# Substitutions in a minibinder against bacterial 3-dehydroquinate dehydratase

A phenylalanine on a loop of bacterial 3-dehydroquinate dehydratase lies between a strand and a helix of this target, and several hydrophobic side chains of a 74-residue minibinder gather around it. All structures here are computed, and each effect reflects a prediction about the interface rather than a measurement.

Target sequence: MKILILNGPNLNLQGRRDTGVYGSQTFESYFEALKANYPSVEFGYFQSNIEGELIDAVQQADGVYDGVVLNAGGYTHTSVALRDAVSAVSVPVVEVHISSILTREEFRHTSLLAPVAAGSIMGFGLNSYRLGVYALLTGAEK

Starting binder: GYMPLDEVLRIGSGYIWVLNEAEDKELFLRRHEEFRRQLFAKLRQVRFRSPQELMDFMVAFVEAYIREWGERNR

Predicted structure:
């Protein structure tokens, strides 16, 4: 099974700044552990702060990957275009968040991706990604 | 000791839902509420000595929920 991990804006800073909500572990370190836990899965990785590059990555995953785990960062709440890309592809996309968006500012309480994603997982820290991979492995059959 | 219950419930505020039908908001809300009800019932029954023990329990609980969902939607 081939799974793309796709990180949106500012996720490249995970573990390098204030560690309160997001913890101290870098995503790169976590990703190595994730790969070690699923040695039979072929992982791809991409991170961008640029909306169009995330849209392209979602579109290009179709027919190439068996699933996508997407943390869209702030675009979760603002990007109709990314939502449309997720809706248009056949590859299942599970959205994830490190923290729960429901415990944050009111303007973050809506995910534009949730209605079109295969599922949503949030509030488990970096384990949200592991749970997203598991969701794809158990229910990602096309 | 054990973690205070209010700390356990605050940490356990994370949730999962799965939408098979992107436009069925009412089904989504019902499944989300059922998940939260089941989770909090379990969090009140189990005592945790550390945040790591709580996280391990939470991950296992959610993995079981995802597996059940996969079985229902096949």
């Amino acid at each position: 099974m081939k799974i793309l991990i796709l990180n949106g804006p500012n996720l490249n800073l995970q573990g390098r700044r204030d560690t309160g909500v997001y913890g101290s572990q870098t995503f790169e370190s976590y990703f190595e552990a994730l790969k070690a836990n699923y040695p039979s899965v072929e992982f791809g990785y991409f991170q961008s702060n640029i909306e169009g590059e995330l849209i392209d990555a979602v579109q290009q995953a179709d027919g190439v990957y068996d699933g996508v785990v997407l943390n869209a960062g702030g675009y979760t709440h603002t990007s109709v275009a990314l939502r449309d890309a997720v809706s248009a592809v056949s590859v299942p996309v599970v959205e994830v968040h490190i923290s729960s968006i429901l415990t944050r500012e009111e303007f973050r309480h809506t995910s534009l991706l949730a209605p079109v994603a295969a599922g949503s997982i949030m509030g488990f820290g970096l384990n949200s990604y592991r749970l997203g991979v598991y969701a794809l492995l158990t229910g990602a059959e096309k | 000791g054990y973690m205070p219950l209010d700390e356990v419930l605050r940490i356990g505020s994370g949730y999962i839902w799965v939408l098979n039908e992107a436009e069925d908001k009412e089904l989504f809300l019902r499944r989300h509420e059922e998940f939260r009800r089941q989770l909090f019932a379990k969090l009140r029954q189990v005592r945790f000595r550390s945040p790591q023990e709580l996280m391990d329990f939470m991950v296992a609980f959610v993995e079981a929920y995802i597996r059940e969902w996969g079985e229902r939607n096949r």

At the start, the binder engages through helix 3. Its M55, M58 and V62 meet target F124, with V62 also reaching L131. Binder V59 lies against target N127, E63 forms a salt bridge with target R130, and I66 covers target Y134 and A135. Each candidate is made from, and compared with, the best design so far, called the working design.

## Y15T

Against the target, the Y15T form is predicted to perform far better than the starting binder. In binder strand 1, tyrosine only grazes target M122 and F124, whereas threonine settles against F124. Binder L19 and W69 gain contacts with target A135 and G139, respectively, while M58 leaves F124. A small, β-branched residue may help the strand seat itself. Y15T is carried forward.

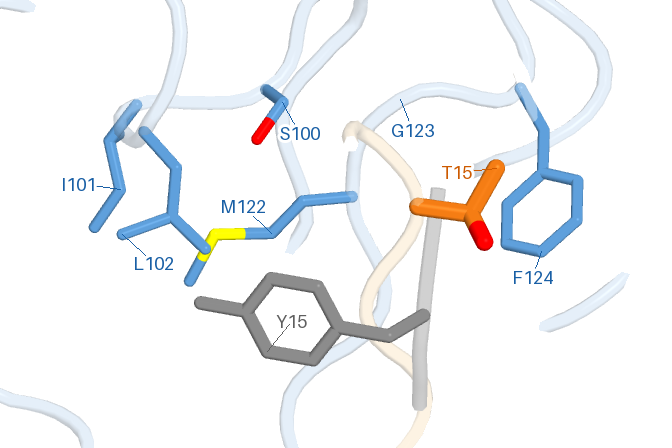
Y15T beside target M122, G123 and F124, with the old side chain gray, the new one orange and target residues blue. Throughout, dashed lines are the polar contacts of just the one model drawn; only those that persist from model to model count as bonds in the text.

## L19G/E63N

L19G/E63N probably impairs binding severely, according to the prediction. Beforehand, L19 in binder strand 1 touches target A135, and E63 in helix 3 pairs with target R130 while resting on L131 and Y134. Afterward, the binder cannot be placed reliably. Lost packing, a looser strand or the missing charge could each contribute, and the pair is set aside.

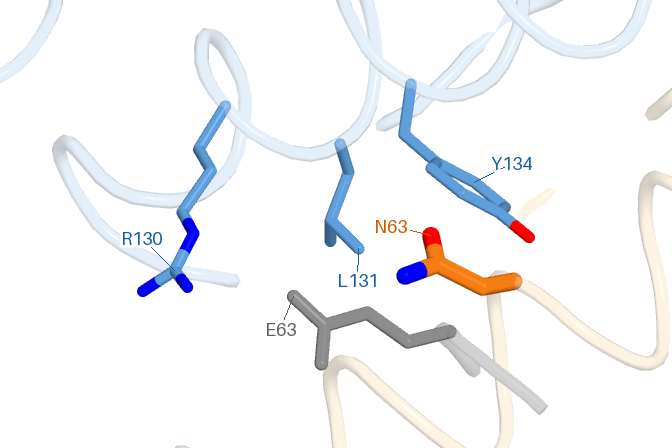
E63N with target R130, L131 and Y134.

## W17V/G70Y

For this binder, W17V/G70Y is expected to help binding greatly. Valine in strand 1 keeps the contact that tryptophan makes with target F124. In helix 3, glycine scarcely reaches target T138, whereas tyrosine covers T138 and G139.

Elsewhere, binder F28 gains target A114 and S120, and R67 hydrogen-bonds to target Y134. Binder G14 loses its backbone bond to target S100, while L19 and N20 lose their packing on target A135 and A118. Less bulk in the strand and more reach from the helix may both matter. The two substitutions enter the working design together.

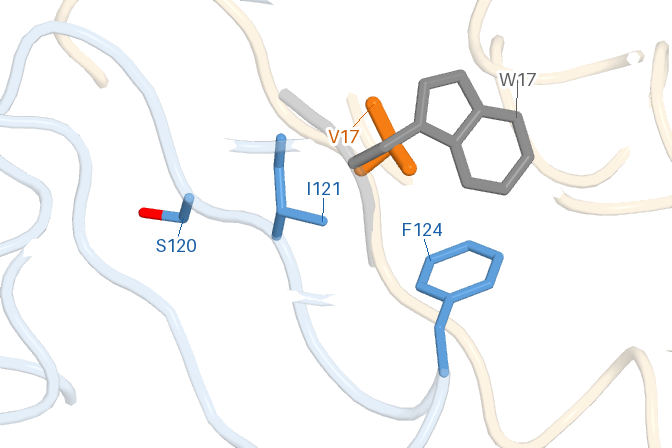
W17V with target S120, I121 and F124.

## K25G

With K25G, predicted affinity for the target is maintained. Lysine in binder helix 2 only brushes target H109 and T110, and glycine makes no lasting contact, while binder R74 gains packing and a hydrogen bond at target E141. The lysine appears to contribute little here, and the working design stays unchanged.

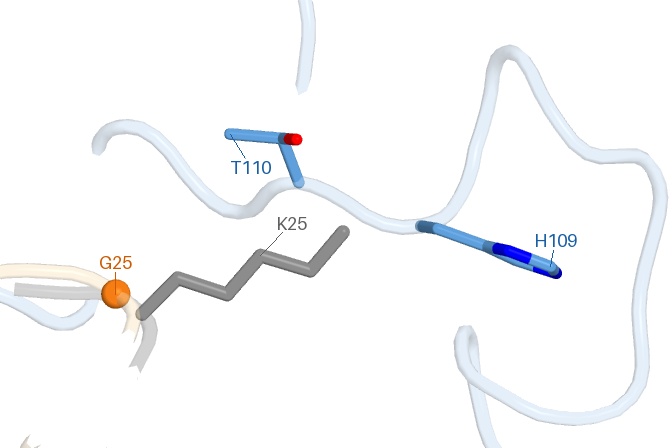
K25G with target H109 and T110.

## T15V

The T15V form is modelled on a par with the working design. Valine preserves the strand's contact with target F124 and adds G123. Its shape resembles that of threonine, suggesting that the hydroxyl is dispensable. T15 is retained.

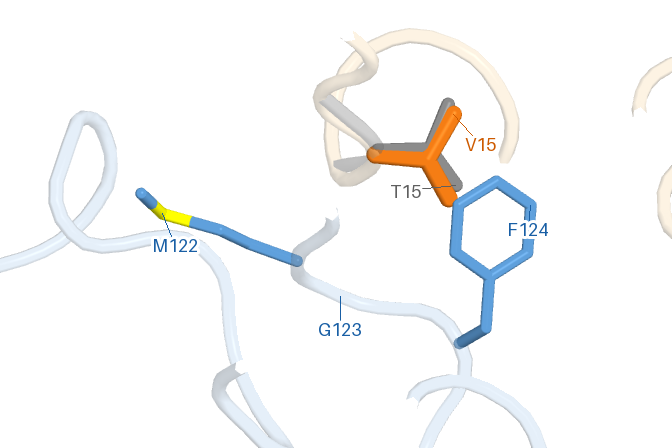
T15V with target M122, G123 and F124.

## T15I

T15I is predicted to impair binding. Like valine, isoleucine touches target G123 as well as F124, so the contacts alone do not explain the difference. Together with the tyrosine result, this suggests limited room at binder position 15. Threonine stays.

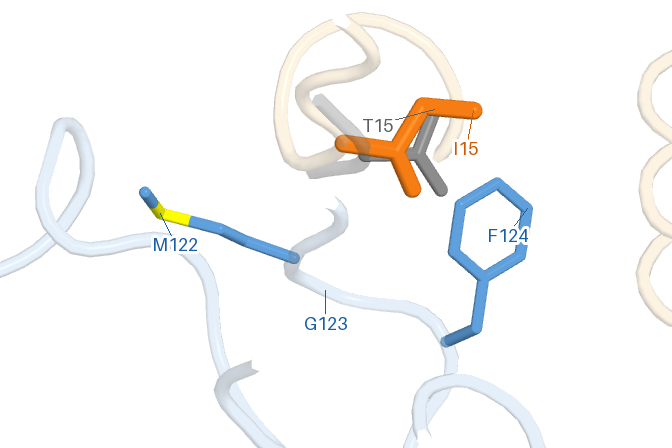
T15I with target M122, G123 and F124.

## L29R

For this binder, L29R is computed to be binding-neutral. Leucine in helix 2 leans on target L102, whereas arginine finds no stable partner. That hydrophobic contact seems expendable, but the substitution offers no advantage and is not adopted.

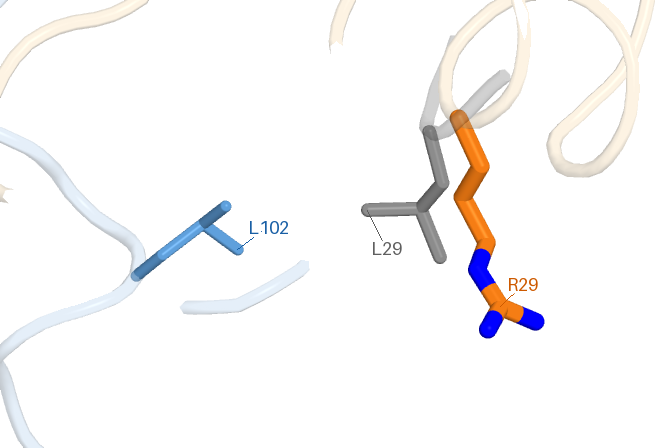
L29R with target L102.

## V62L

With V62L, predicted affinity falls sharply. Both residues reach from binder helix 3 to target F124 and L131, but binder N20 loses its backbone hydrogen bond with target A118. The longer leucine may push the helix outward and disturb pairing farther along the interface. The candidate is dropped.

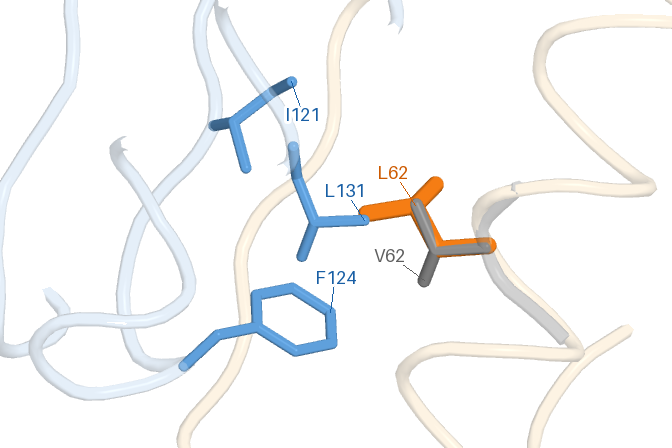
V62L with target I121, F124 and L131.

## V18T

Against the target, the V18T form is expected to perform worse than the working design. The backbone bond from binder strand 1 to target S120 survives, but binder F28 no longer rests against S120. A polar group here may unsettle the hydrophobic packing that positions F28. V18 is kept.

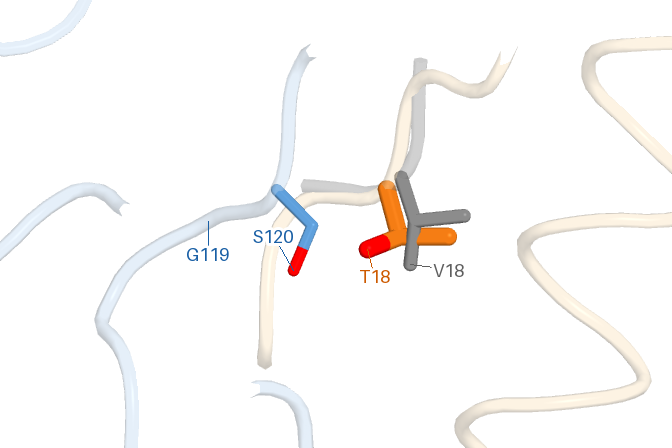
V18T with target G119 and S120.

## N20F

N20F probably weakens binding, as modelled. Asparagine in the binder loop after strand 1 pairs backbone to backbone with target A118. Phenylalanine loses this bond and only skims target A117 and A118, perhaps because it suits the loop conformation less well. N20 remains.

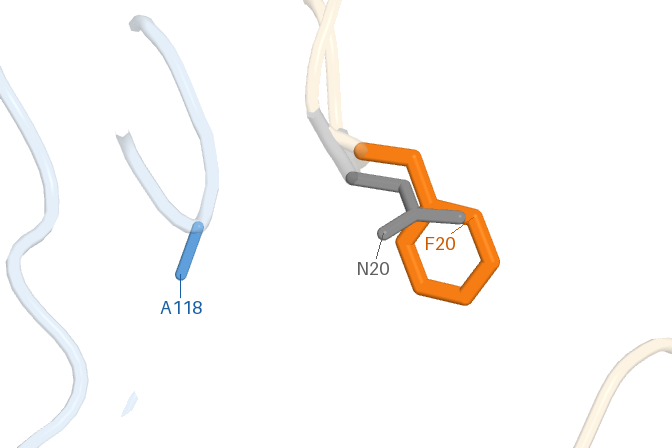
N20F with target A118.

## V62M

For this binder, V62M is predicted to hinder binding greatly. Methionine keeps valine's partners, target F124 and L131, and binder T15, M58 and Y70 gain contacts with target G123, F124 and A135, respectively. These additions do not explain the decline, though the similar result with leucine points to crowding. The substitution is not retained.

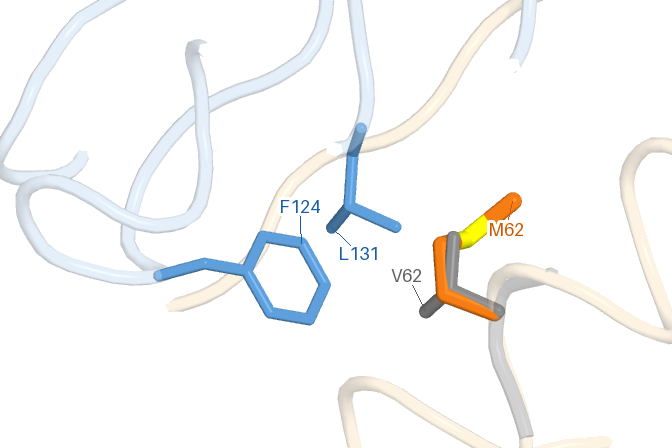
V62M with target F124 and L131.

## I16M

With I16M, computed affinity is about the same. Methionine in binder strand 1 keeps the backbone bond and packing with target M122 but gives up isoleucine's contacts with S100 and L102. Binder V17 gains target I121, while F28 loses target S120. Backbone pairing may matter more here than the exact hydrophobic shape. I16 stays.

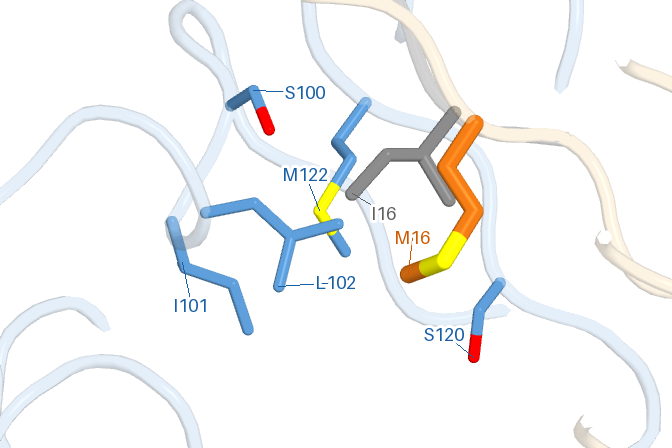
I16M with target S100, L102 and M122.

## T15N/N20W

The T15N/N20W form is predicted to perform worse than the working design. Binder N15 still meets target F124 and adds a hydrogen bond to the G123 backbone. In the binder loop, W20 lies against target A118 but lacks asparagine's backbone bond. The loss echoes N20F, although neither substitution can be blamed alone, and neither is kept.

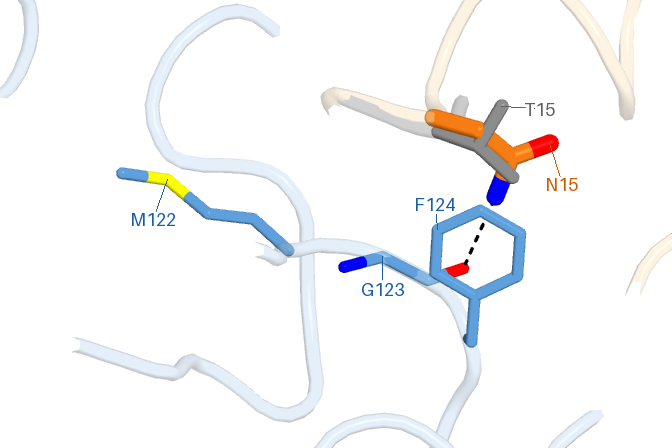
T15N with target M122, G123 and F124.

## V62S

V62S probably improves binding, by the prediction. Serine still contacts target F124 and L131, while binder F28 gains target M122 and R67 gains target T138. Given the leucine and methionine results, a smaller residue plausibly lets helix 3 settle more comfortably, outweighing the cost of a hydroxyl near hydrophobic groups. V62S joins the working design.

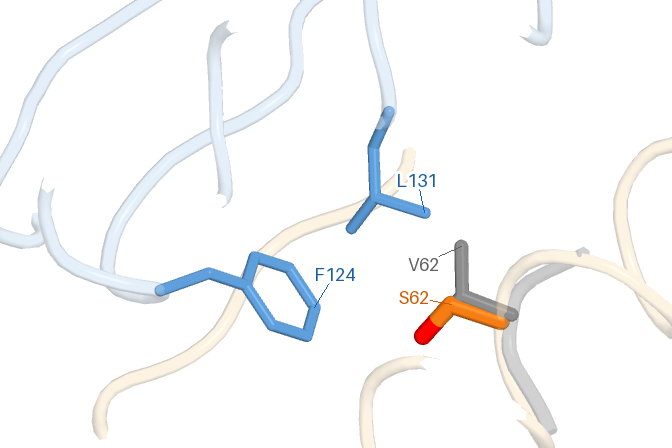
V62S with target F124 and L131.

## S62D

For this binder, S62D is expected to hinder binding severely. Aspartate faces the same target residues, F124 and L131, and binder F28 loses target M122. A carboxylate is costly to strip of water, and these nonpolar neighbors presumably offer no compensation. Serine is kept.

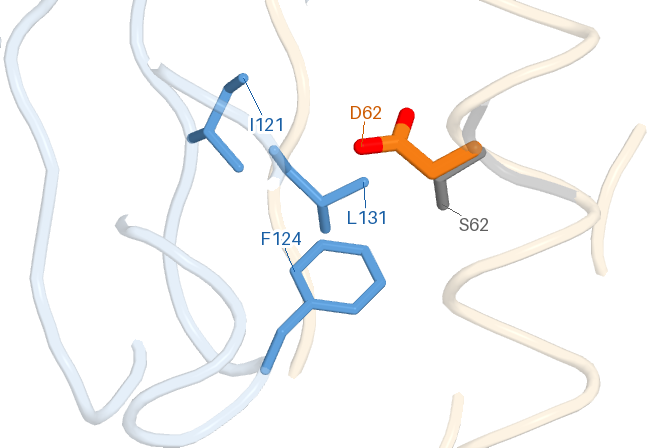
S62D with target I121, F124 and L131.

## E21V/E23L

With E21V/E23L, predicted affinity worsens. In the binder loop, E21 rests on target P115 and V116 and shares a backbone bond with A117, none of which valine sustains. Binder L23 meets target P115 more fully than glutamate does, but A22 loses its bond to target A114, and F28 and L29 leave target M122 and L102. The pair may displace both the loop and helix 2, and is not adopted.

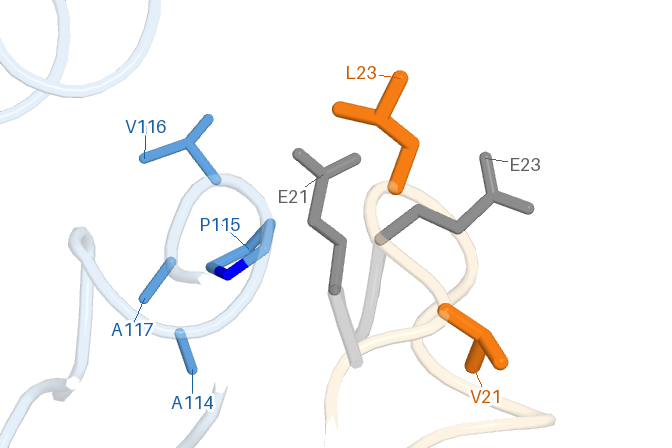
E21V/E23L with target A114, P115, V116 and A117.

## A22L

Against the target, the A22L form is modelled as worse than the working design. Alanine's backbone bond with target A114 gives way to a glancing contact with P115. Binder E21, F28 and L29 also lose target V116, M122 and L102, respectively. Leucine seems too bulky for the loop's close approach, so A22 remains.

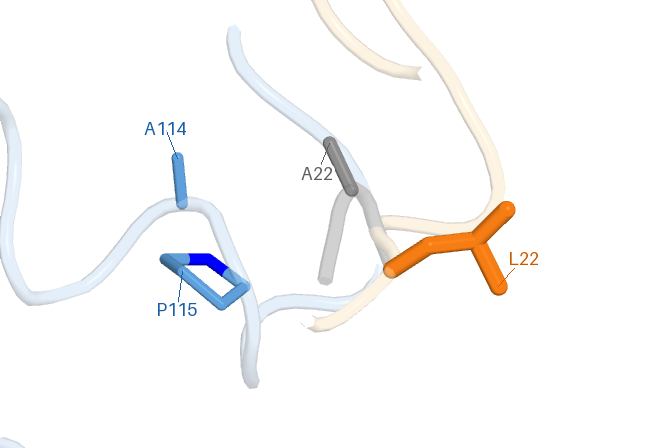
A22L with target A114 and P115.

## F35I

F35I is predicted to impair binding. Phenylalanine in binder helix 2 only grazes target F124, and isoleucine has no persistent target contact. Farther away, binder E21 leaves target P115 and V116, and A22 loses its bond to target A114, whose backbone now bonds to binder N20. F35 may support the fold that presents this loop, and it is retained.

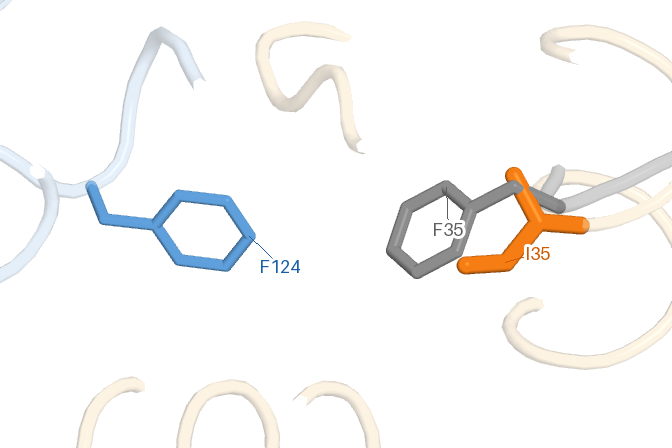
F35I with target F124.

## Y15T/W17V/V62S/G70Y

The best design in the series carries Y15T/W17V/V62S/G70Y. It is predicted to bind far better than the starting binder, and its interface is modelled with confidence.

Final binder: GYMPLDEVLRIGSGTIVVLNEAEDKELFLRRHEEFRRQLFAKLRQVRFRSPQELMDFMVAFSEAYIREWYERNR

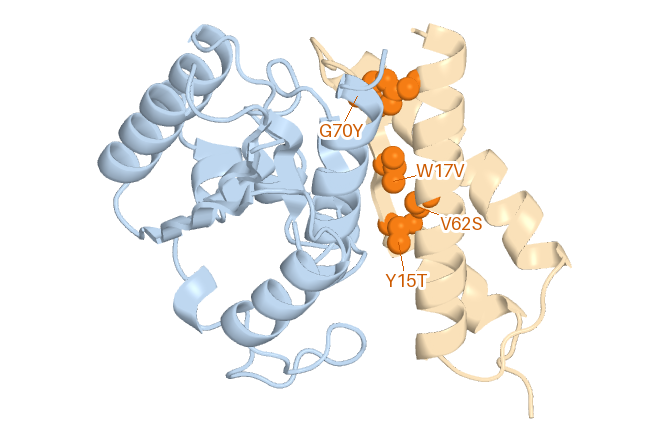
The whole final complex, with the target pale blue, the binder pale orange and side chains that differ from the start as orange spheres.

The predictions favor a binder strand and loop that follow the target's backbone. Binder I16, V18, N20, E21 and A22 pair with target M122, S120, A118, A117 and A114, respectively. Binder position 16 accepts isoleucine or methionine, and 18 prefers valine to threonine. Aromatic residues at 20 and bulk at 22 are best avoided.

Around target F124, compact binder side chains are favored: threonine or valine at 15 and serine at 62. Position 62 is especially sensitive, with leucine, methionine and aspartate all strongly disfavored. Valine at 17 is favored in combination with tyrosine at 70, which reaches target T138 and G139.

Along the target helix, the preferred design offers hydrophobic V59 and I66, an acidic E63 for target R130, and a basic R67 for target Y134 and E141, although their separate contributions are untested. In binder helix 2, K25 and L29 tolerate the substitutions tried, whereas the predictions favor keeping the aromatic F35 despite its slight contact with the target.